Client: The target is a NIPSNAP family protein from Deinococcus: MFYEFRRYTTRPGQRDAWVQVMQGEILPYQTAQGMTYVASFTDDTDPDTYYWIRRFDSEAQRQELYAAVYDTDTWHALLARHGHLLAAEPHVTRLVPTAHSPLL

The starting nanobody, numbered sequentially along the chain, is: QVQLQESGGGLVQAGGSLRLSCAVSGITVSKLYVYWYRQAPGKQRELVAIIRRDGSTDYADSAKGRFTISRDNTKNTVYLQMDNLKPEDTAVYYCNAHRIDFAYWGQGTQVTVSS

The predicted pose of the binder on its target:
Amino acid sequence: MFYEFRRYTTRPGQRDAWVQVMQGEILPYQTAQGMTYVASFTDDTDPDTYYWIRRFDSEAQRQELYAAVYDTDTWHALLARHGHLLAAEPHVTRLVPTAHSPLL
Amino acid sequence: QVQLQESGGGLVQAGGSLRLSCAVSGITVSKLYVYWYRQAPGKQRELVAIIRRDGSTDYADSAKGRFTISRDNTKNTVYLQMDNLKPEDTAVYYCNAHRIDFAYWGQGTQVTVSS
């Protein structure tokens, strides 16, 4: 079991639009395919930075869910409509909780 | 850094052919969905062709039977072969590549088809 902590950089002025795309289209699509959504955040000082977290039970599950979500015409149509909101490739950090972390 | 570089545009007479290239650097091209789009002056950008990671392809109706998208993994390049060109094919052609949750764009290459 591990978490993906994901940092996105939006183009200037586009973060609110990206939040709406995440809430209205991307998160519903990904959770319908079986991905586990944990939380999302905006950076409190950098107006162009968005964060979110998802959880996987194993590397095997992650590979299966990645294929089900991303290797599809549905995903690529969604990215074609909204990908212009992002300025850079997202930075992804894989995390394992510590023994006393409230997110286990 | 992933980068896309288009080439092969130019001026051609109606009925002629051009081959556009999209050279990819920073990632193996077989890990990408790659698209050709075009945009004529005063019109919306429109999809022309798709090549998926597995090599399967799809085409807009306006391109079917005349255009062929292909990929050369050894040159890390995607091609658009355009045959039987018509004046309505005149546009800036863009290479677009999707990696997971990010899209990369080239600068575009001008194709001009004279009658």

Consultant: All structures and effects on binding here are computational predictions, not measurements.

Client: The binder's Arg53, in CDR2, grazes target Asp71. Does R53D compromise binding relative to the starting design, our first reference?

Consultant: Yes, it is predicted to compromise it severely. No reliable pose emerges, perhaps because the new carboxylate repels Asp71.

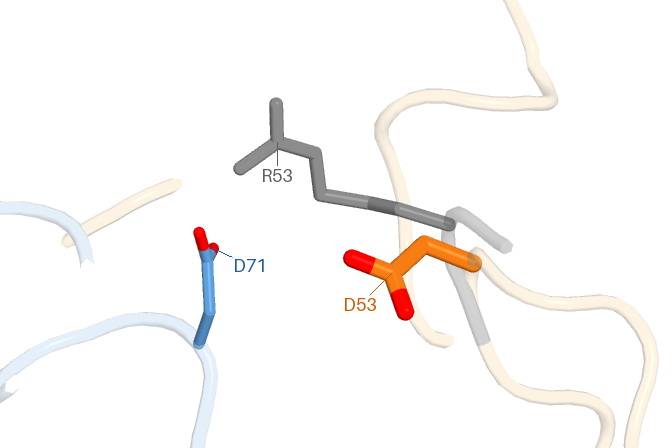
R53D near Asp71, with the old side chain gray, the new one orange and target residues blue. These views use one predicted model apiece and draw its polar contacts as dashes; the text goes by what most predictions agree on, which may be fewer bonds.

Client: In CDR3, Ile100 packs against target Tyr70, and its backbone hydrogen-bonds to target Trp75. What is the expected effect of I100G?

Consultant: It is expected to diminish binding. The backbone bond survives, but the Tyr70 contact goes, and binder Asp101 loses touch with target Pro90. A side chain here probably helps seat the loop.

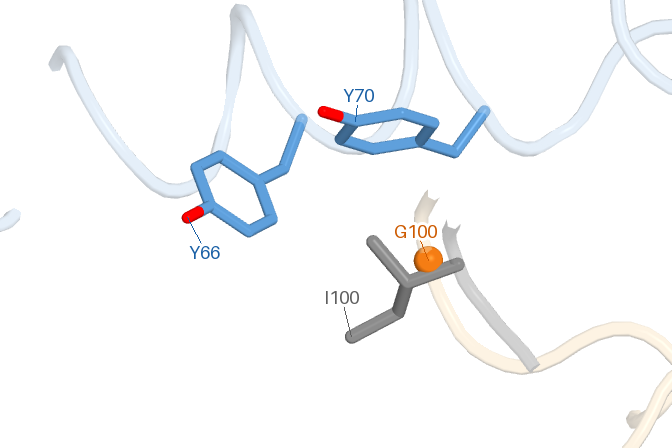
I100G with target Tyr66 and Tyr70.

Client: Tyr33, in CDR1, hydrogen-bonds to target Asp71 and rests against it and His76. Arg99, in CDR3, salt-bridges to target Glu89. With Y33I+R99L, is binding predicted to drop?

Consultant: Yes, it is predicted to drop steeply, leaving no trustworthy pose. Neither aliphatic replacement can make those polar bonds, but their effects cannot be separated.

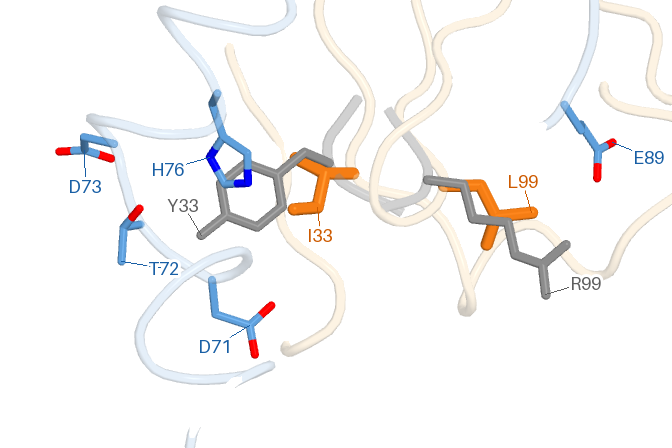
Y33I+R99L with target Asp71, Thr72, Asp73, His76 and Glu89.

Client: Arg52, in CDR2, salt-bridges to target Asp73, while Phe102, in CDR3, lies along the target loop from Leu86 to Pro90. Is the binder worse after R52N+F102L?

Consultant: Yes, its modelled binding is far worse, with no dependable placement. Losing the charge, the ring or both could be responsible.

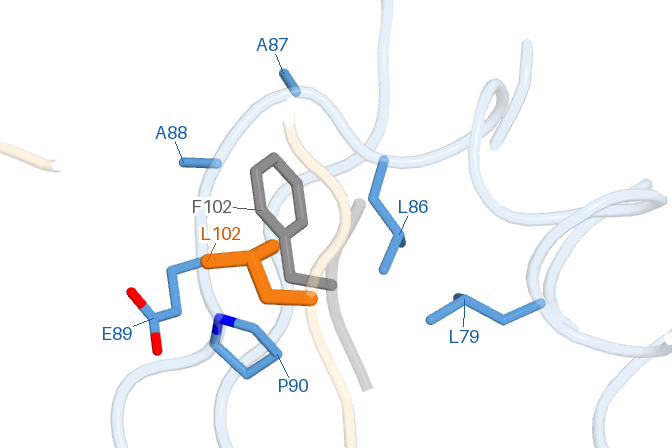
F102L, overlaid on the reference pose, with target Leu79 and Leu86 to Pro90.

Client: Tyr104, in CDR3, hydrogen-bonds to target Glu89. True or false: Y104S makes a weaker binder.

Consultant: True, it is predicted to be much weaker, and the pose becomes uncertain. Serine keeps a hydroxyl but probably cannot reach Glu89, and the ring may also support CDR3.

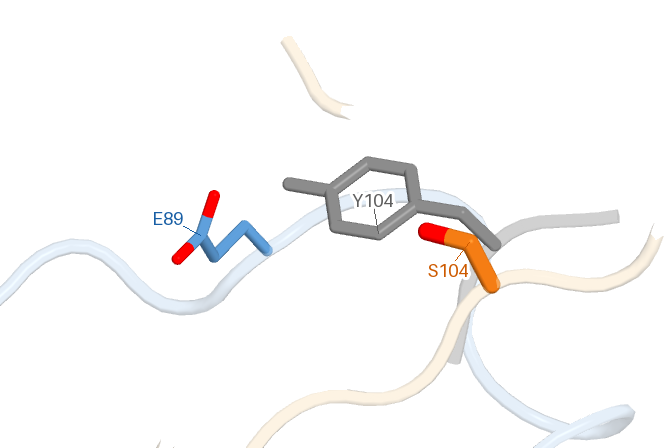
Y104S with target Glu89.

Client: Lys31, in CDR1, has no lasting target contact, and Ile100 meets target Tyr70 and Trp75. Does K31E+I100R compromise binding?

Consultant: No, it is a predicted improvement, and this mutant becomes the reference. Arg100 keeps both contacts and adds packing against target Tyr66, despite nearing the like-charged target Arg62. Glu31 makes no steady contact. Arginine's longer reach may help, but neither mutation is tested alone.

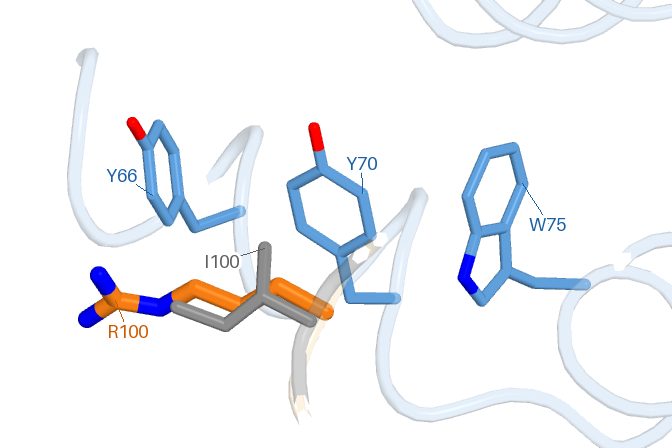
I100R with target Tyr66, Tyr70 and Trp75.

Client: Binder Arg53 now salt-bridges to target Asp71. What should I expect from R53H?

Consultant: Essentially no predicted effect, so the reference stays. Histidine rests against Asp71 without the salt bridge, suggesting that pairing is dispensable.

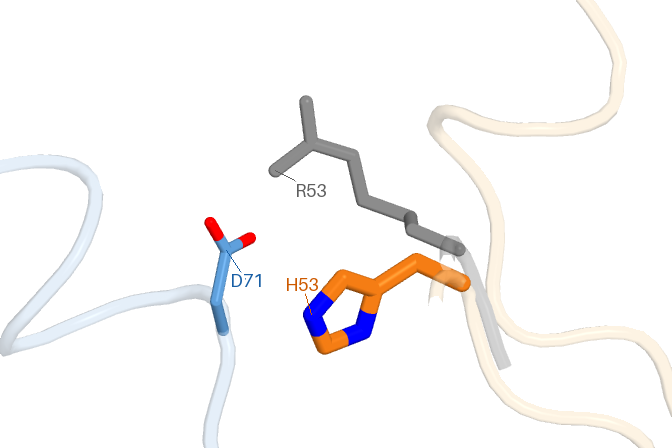
R53H with target Asp71.

Client: His98, in CDR3, hydrogen-bonds to target His76 and packs against it, Leu79 and Ala80. Assume H98V is introduced. Does predicted binding fall?

Consultant: Yes, it is predicted to fall. Valine still touches His76 and Leu79, but loses the hydrogen bond and Ala80. Binder Tyr35 picks up a bond to His76 and binder Asp101 meets target Tyr70, apparently without replacing histidine's polar fit against this helix.

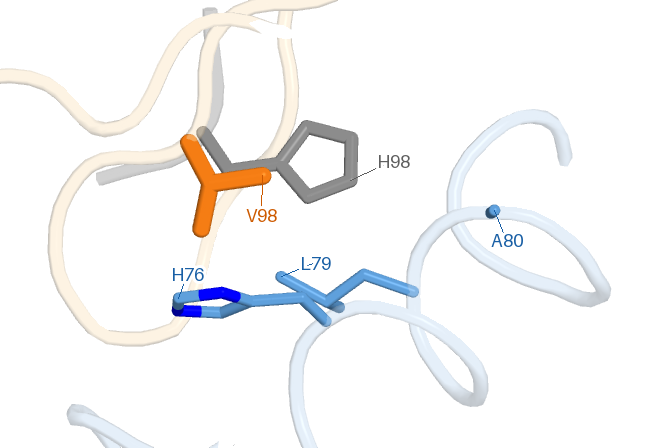
H98V with target His76, Leu79 and Ala80.

Client: Binder Phe102 covers target Leu86 to Glu89. Is F102K a worse binder than the reference?

Consultant: Yes, far worse in the prediction, with no credible pose. A flexible, charged lysine probably suits this largely nonpolar patch poorly, even with Glu89 nearby.

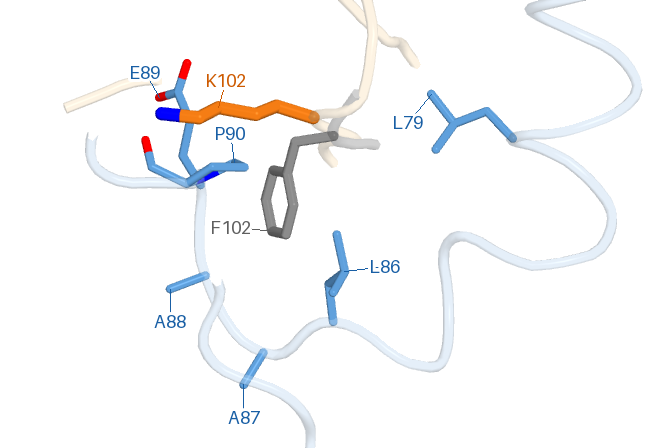
F102K, overlaid on the reference pose, with target Leu79 and Leu86 to Pro90.

Client: Binder Tyr33 packs against target Asp71 and His76, hydrogen-bonding to Asp71 and the Thr72 backbone. True or false: Y33W weakens binding.

Consultant: False, it is predicted to strengthen it, and we carry it forward. Tryptophan spans Asp71, Thr72, Asp73 and His76, and hydrogen-bonds to His76 instead. The broader ring probably covers this loop-to-helix junction better.

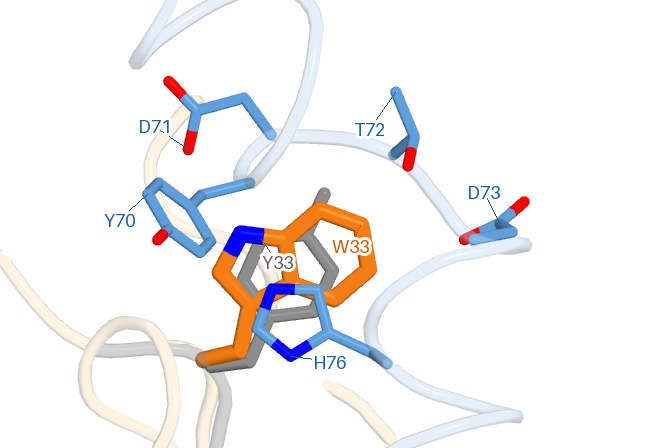
Y33W with target Tyr70, Asp71, Thr72, Asp73 and His76.

Client: Binder Arg53 packs against target Asp71 and salt-bridges to it. Does R53S compromise binding?

Consultant: No, it is predicted to match the reference, which stays. Serine only brushes Asp71, while binder Phe102 gains contact with target Pro90. Position 53 seems to tolerate neutral residues, though aspartate is poorly tolerated in the starting design.

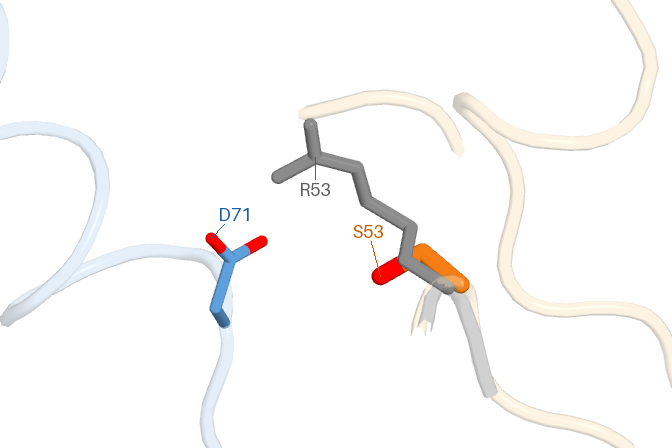
R53S with target Asp71.

Client: With binder Phe102 lying across target Leu86 to Glu89, what is the expected effect of F102T?

Consultant: It is expected to diminish binding greatly. Threonine touches only Glu89. Binder Tyr104 gains packing there, but binder Arg99 loses its salt bridge to it. Together with lysine, this suggests the patch needs a broad hydrophobic face.

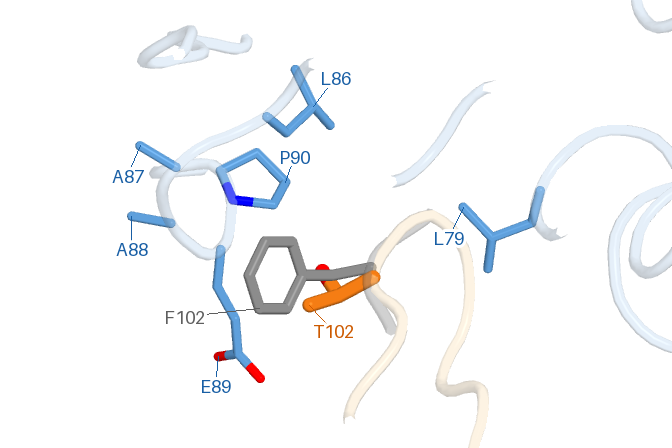
F102T with target Leu79 and Leu86 to Pro90.

Client: Tyr35, in CDR1, makes only glancing contact with target His76. Is binding predicted to drop with Y35P?

Consultant: No, it is predicted to stay level, and the reference stands. Proline has no steady contact. Binder Trp33 switches its hydrogen bond from His76 to target Asp71, and binder Arg100 no longer sits close to target Arg62. Tyr35 appears peripheral to the interface.

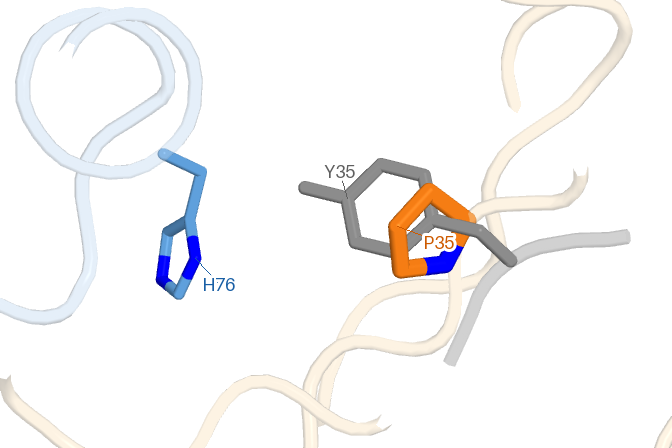
Y35P with target His76.

Client: Asp101, in CDR3, salt-bridges to target Arg6, hydrogen-bonds to Tyr8, and packs against Tyr8, Trp75 and Pro90. Is the binder worse after D101E?

Consultant: No, modelled binding is about the same, so we keep aspartate. Glutamate retains both polar bonds, adds one to target Tyr70, and packs there instead of against Tyr8. Binder Tyr104 gains packing on target Glu89, while binder Ala103 leaves target Leu79. The carboxylate probably matters more than the chain length.

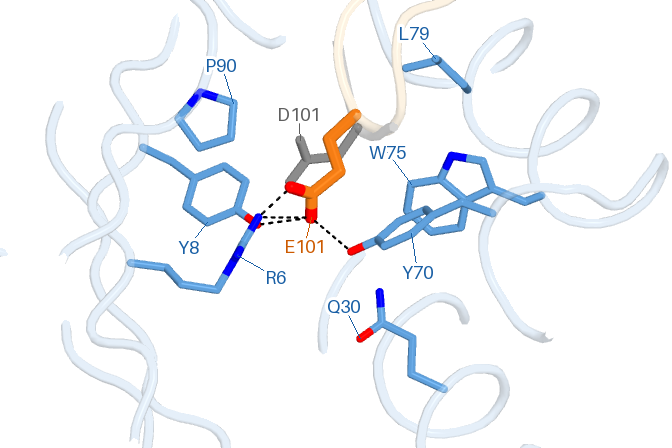
D101E with target Arg6, Tyr8, Gln30, Tyr70, Trp75, Leu79 and Pro90.

Client: Ala103, in CDR3, sits against target Leu79. True or false: A103Q makes a weaker binder.

Consultant: False, it is predicted to be stronger and becomes the reference. Glutamine packs against target Gly83 instead, and binder Phe102 adds target Pro90. The longer side chain may fill the room that glycine leaves on the helix.

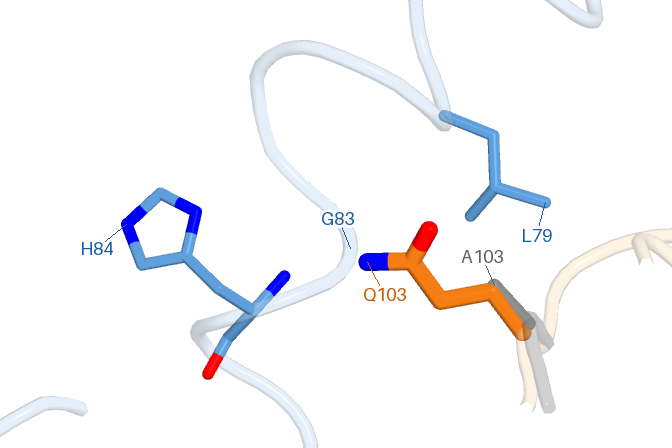
A103Q with target Leu79, Gly83 and His84.

Client: In this reference, binder Arg53 still salt-bridges to target Asp71. Does R53S compromise binding here?

Consultant: No, the prediction is again a match, and the reference is unchanged. Serine scarcely reaches Asp71, so the bridge probably adds little.

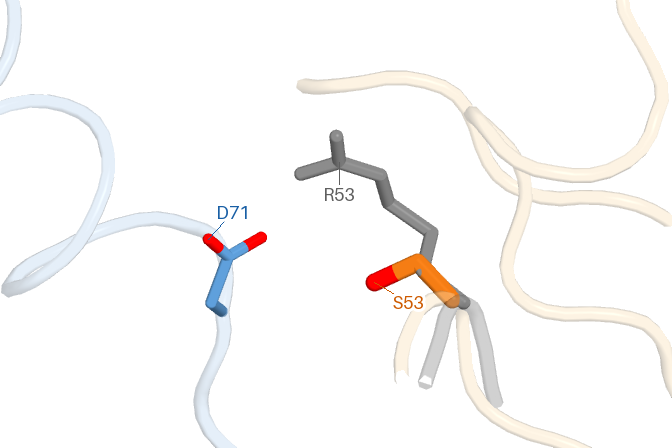
R53S with target Asp71.

Client: Binder Arg53 pairs with target Asp71, while binder Arg99 now lacks a stable contact. What is the expected effect of R53S+R99Y?

Consultant: It is expected to have no real effect, so neither mutation is kept. Ser53 skims Asp71 and Tyr99 finds no steady partner. Neither arginine seems essential in this background.

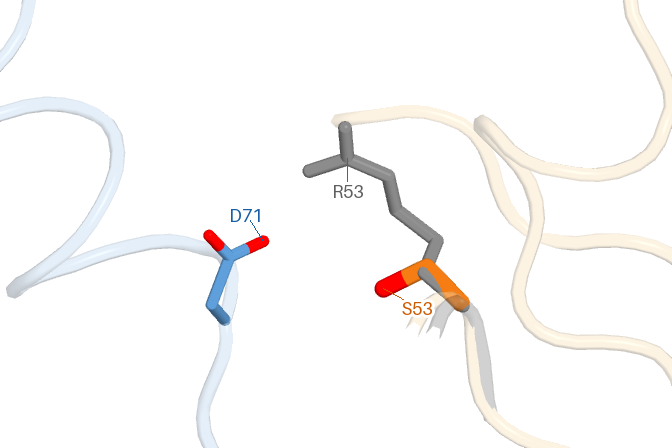
R53S with target Asp71.

Client: Which design is best overall?

Consultant: The one carrying K31E+Y33W+I100R+A103Q, with a confidently modelled interface and far better predicted binding than the start: QVQLQESGGGLVQAGGSLRLSCAVSGITVSELWVYWYRQAPGKQRELVAIIRRDGSTDYADSAKGRFTISRDNTKNTVYLQMDNLKPEDTAVYYCNAHRRDFQYWGQGTQVTVSS

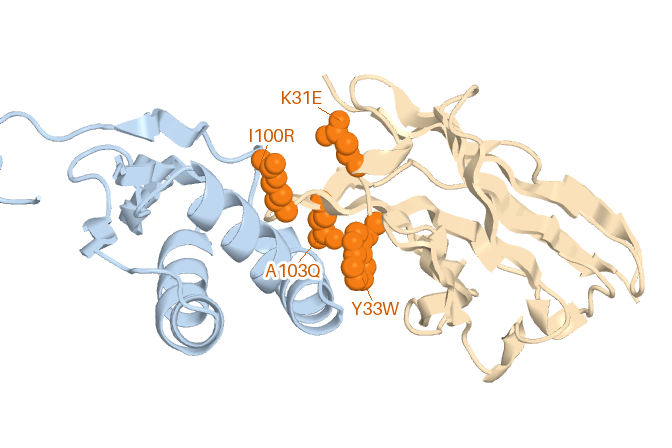
The final complex, target pale blue and binder pale orange, with side chains that differ from the start as orange spheres.

Client: What does this target want from a binder?

Consultant: The predictions favor an interface carried mainly by CDR3. That means histidine at 98 against target His76, Leu79 and Ala80; a long side chain at 100 against target Tyr66 and Tyr70; and an acid at 101 facing target Arg6 and Tyr8. They also favor phenylalanine at 102 over the target's Leu86 to Pro90 loop, glutamine at 103 beside target Gly83, and tyrosine at 104 reaching target Glu89.

Outside CDR3, they favor tryptophan at 33. Binder Arg52 keeps its salt bridge to target Asp73, though its contribution is never isolated, and binder positions 35, 53 and 99 allow some freedom. They argue against aspartate at 53, trimming the side chains at 98, 100 or 104, and replacing the ring at 102 with a small or charged residue.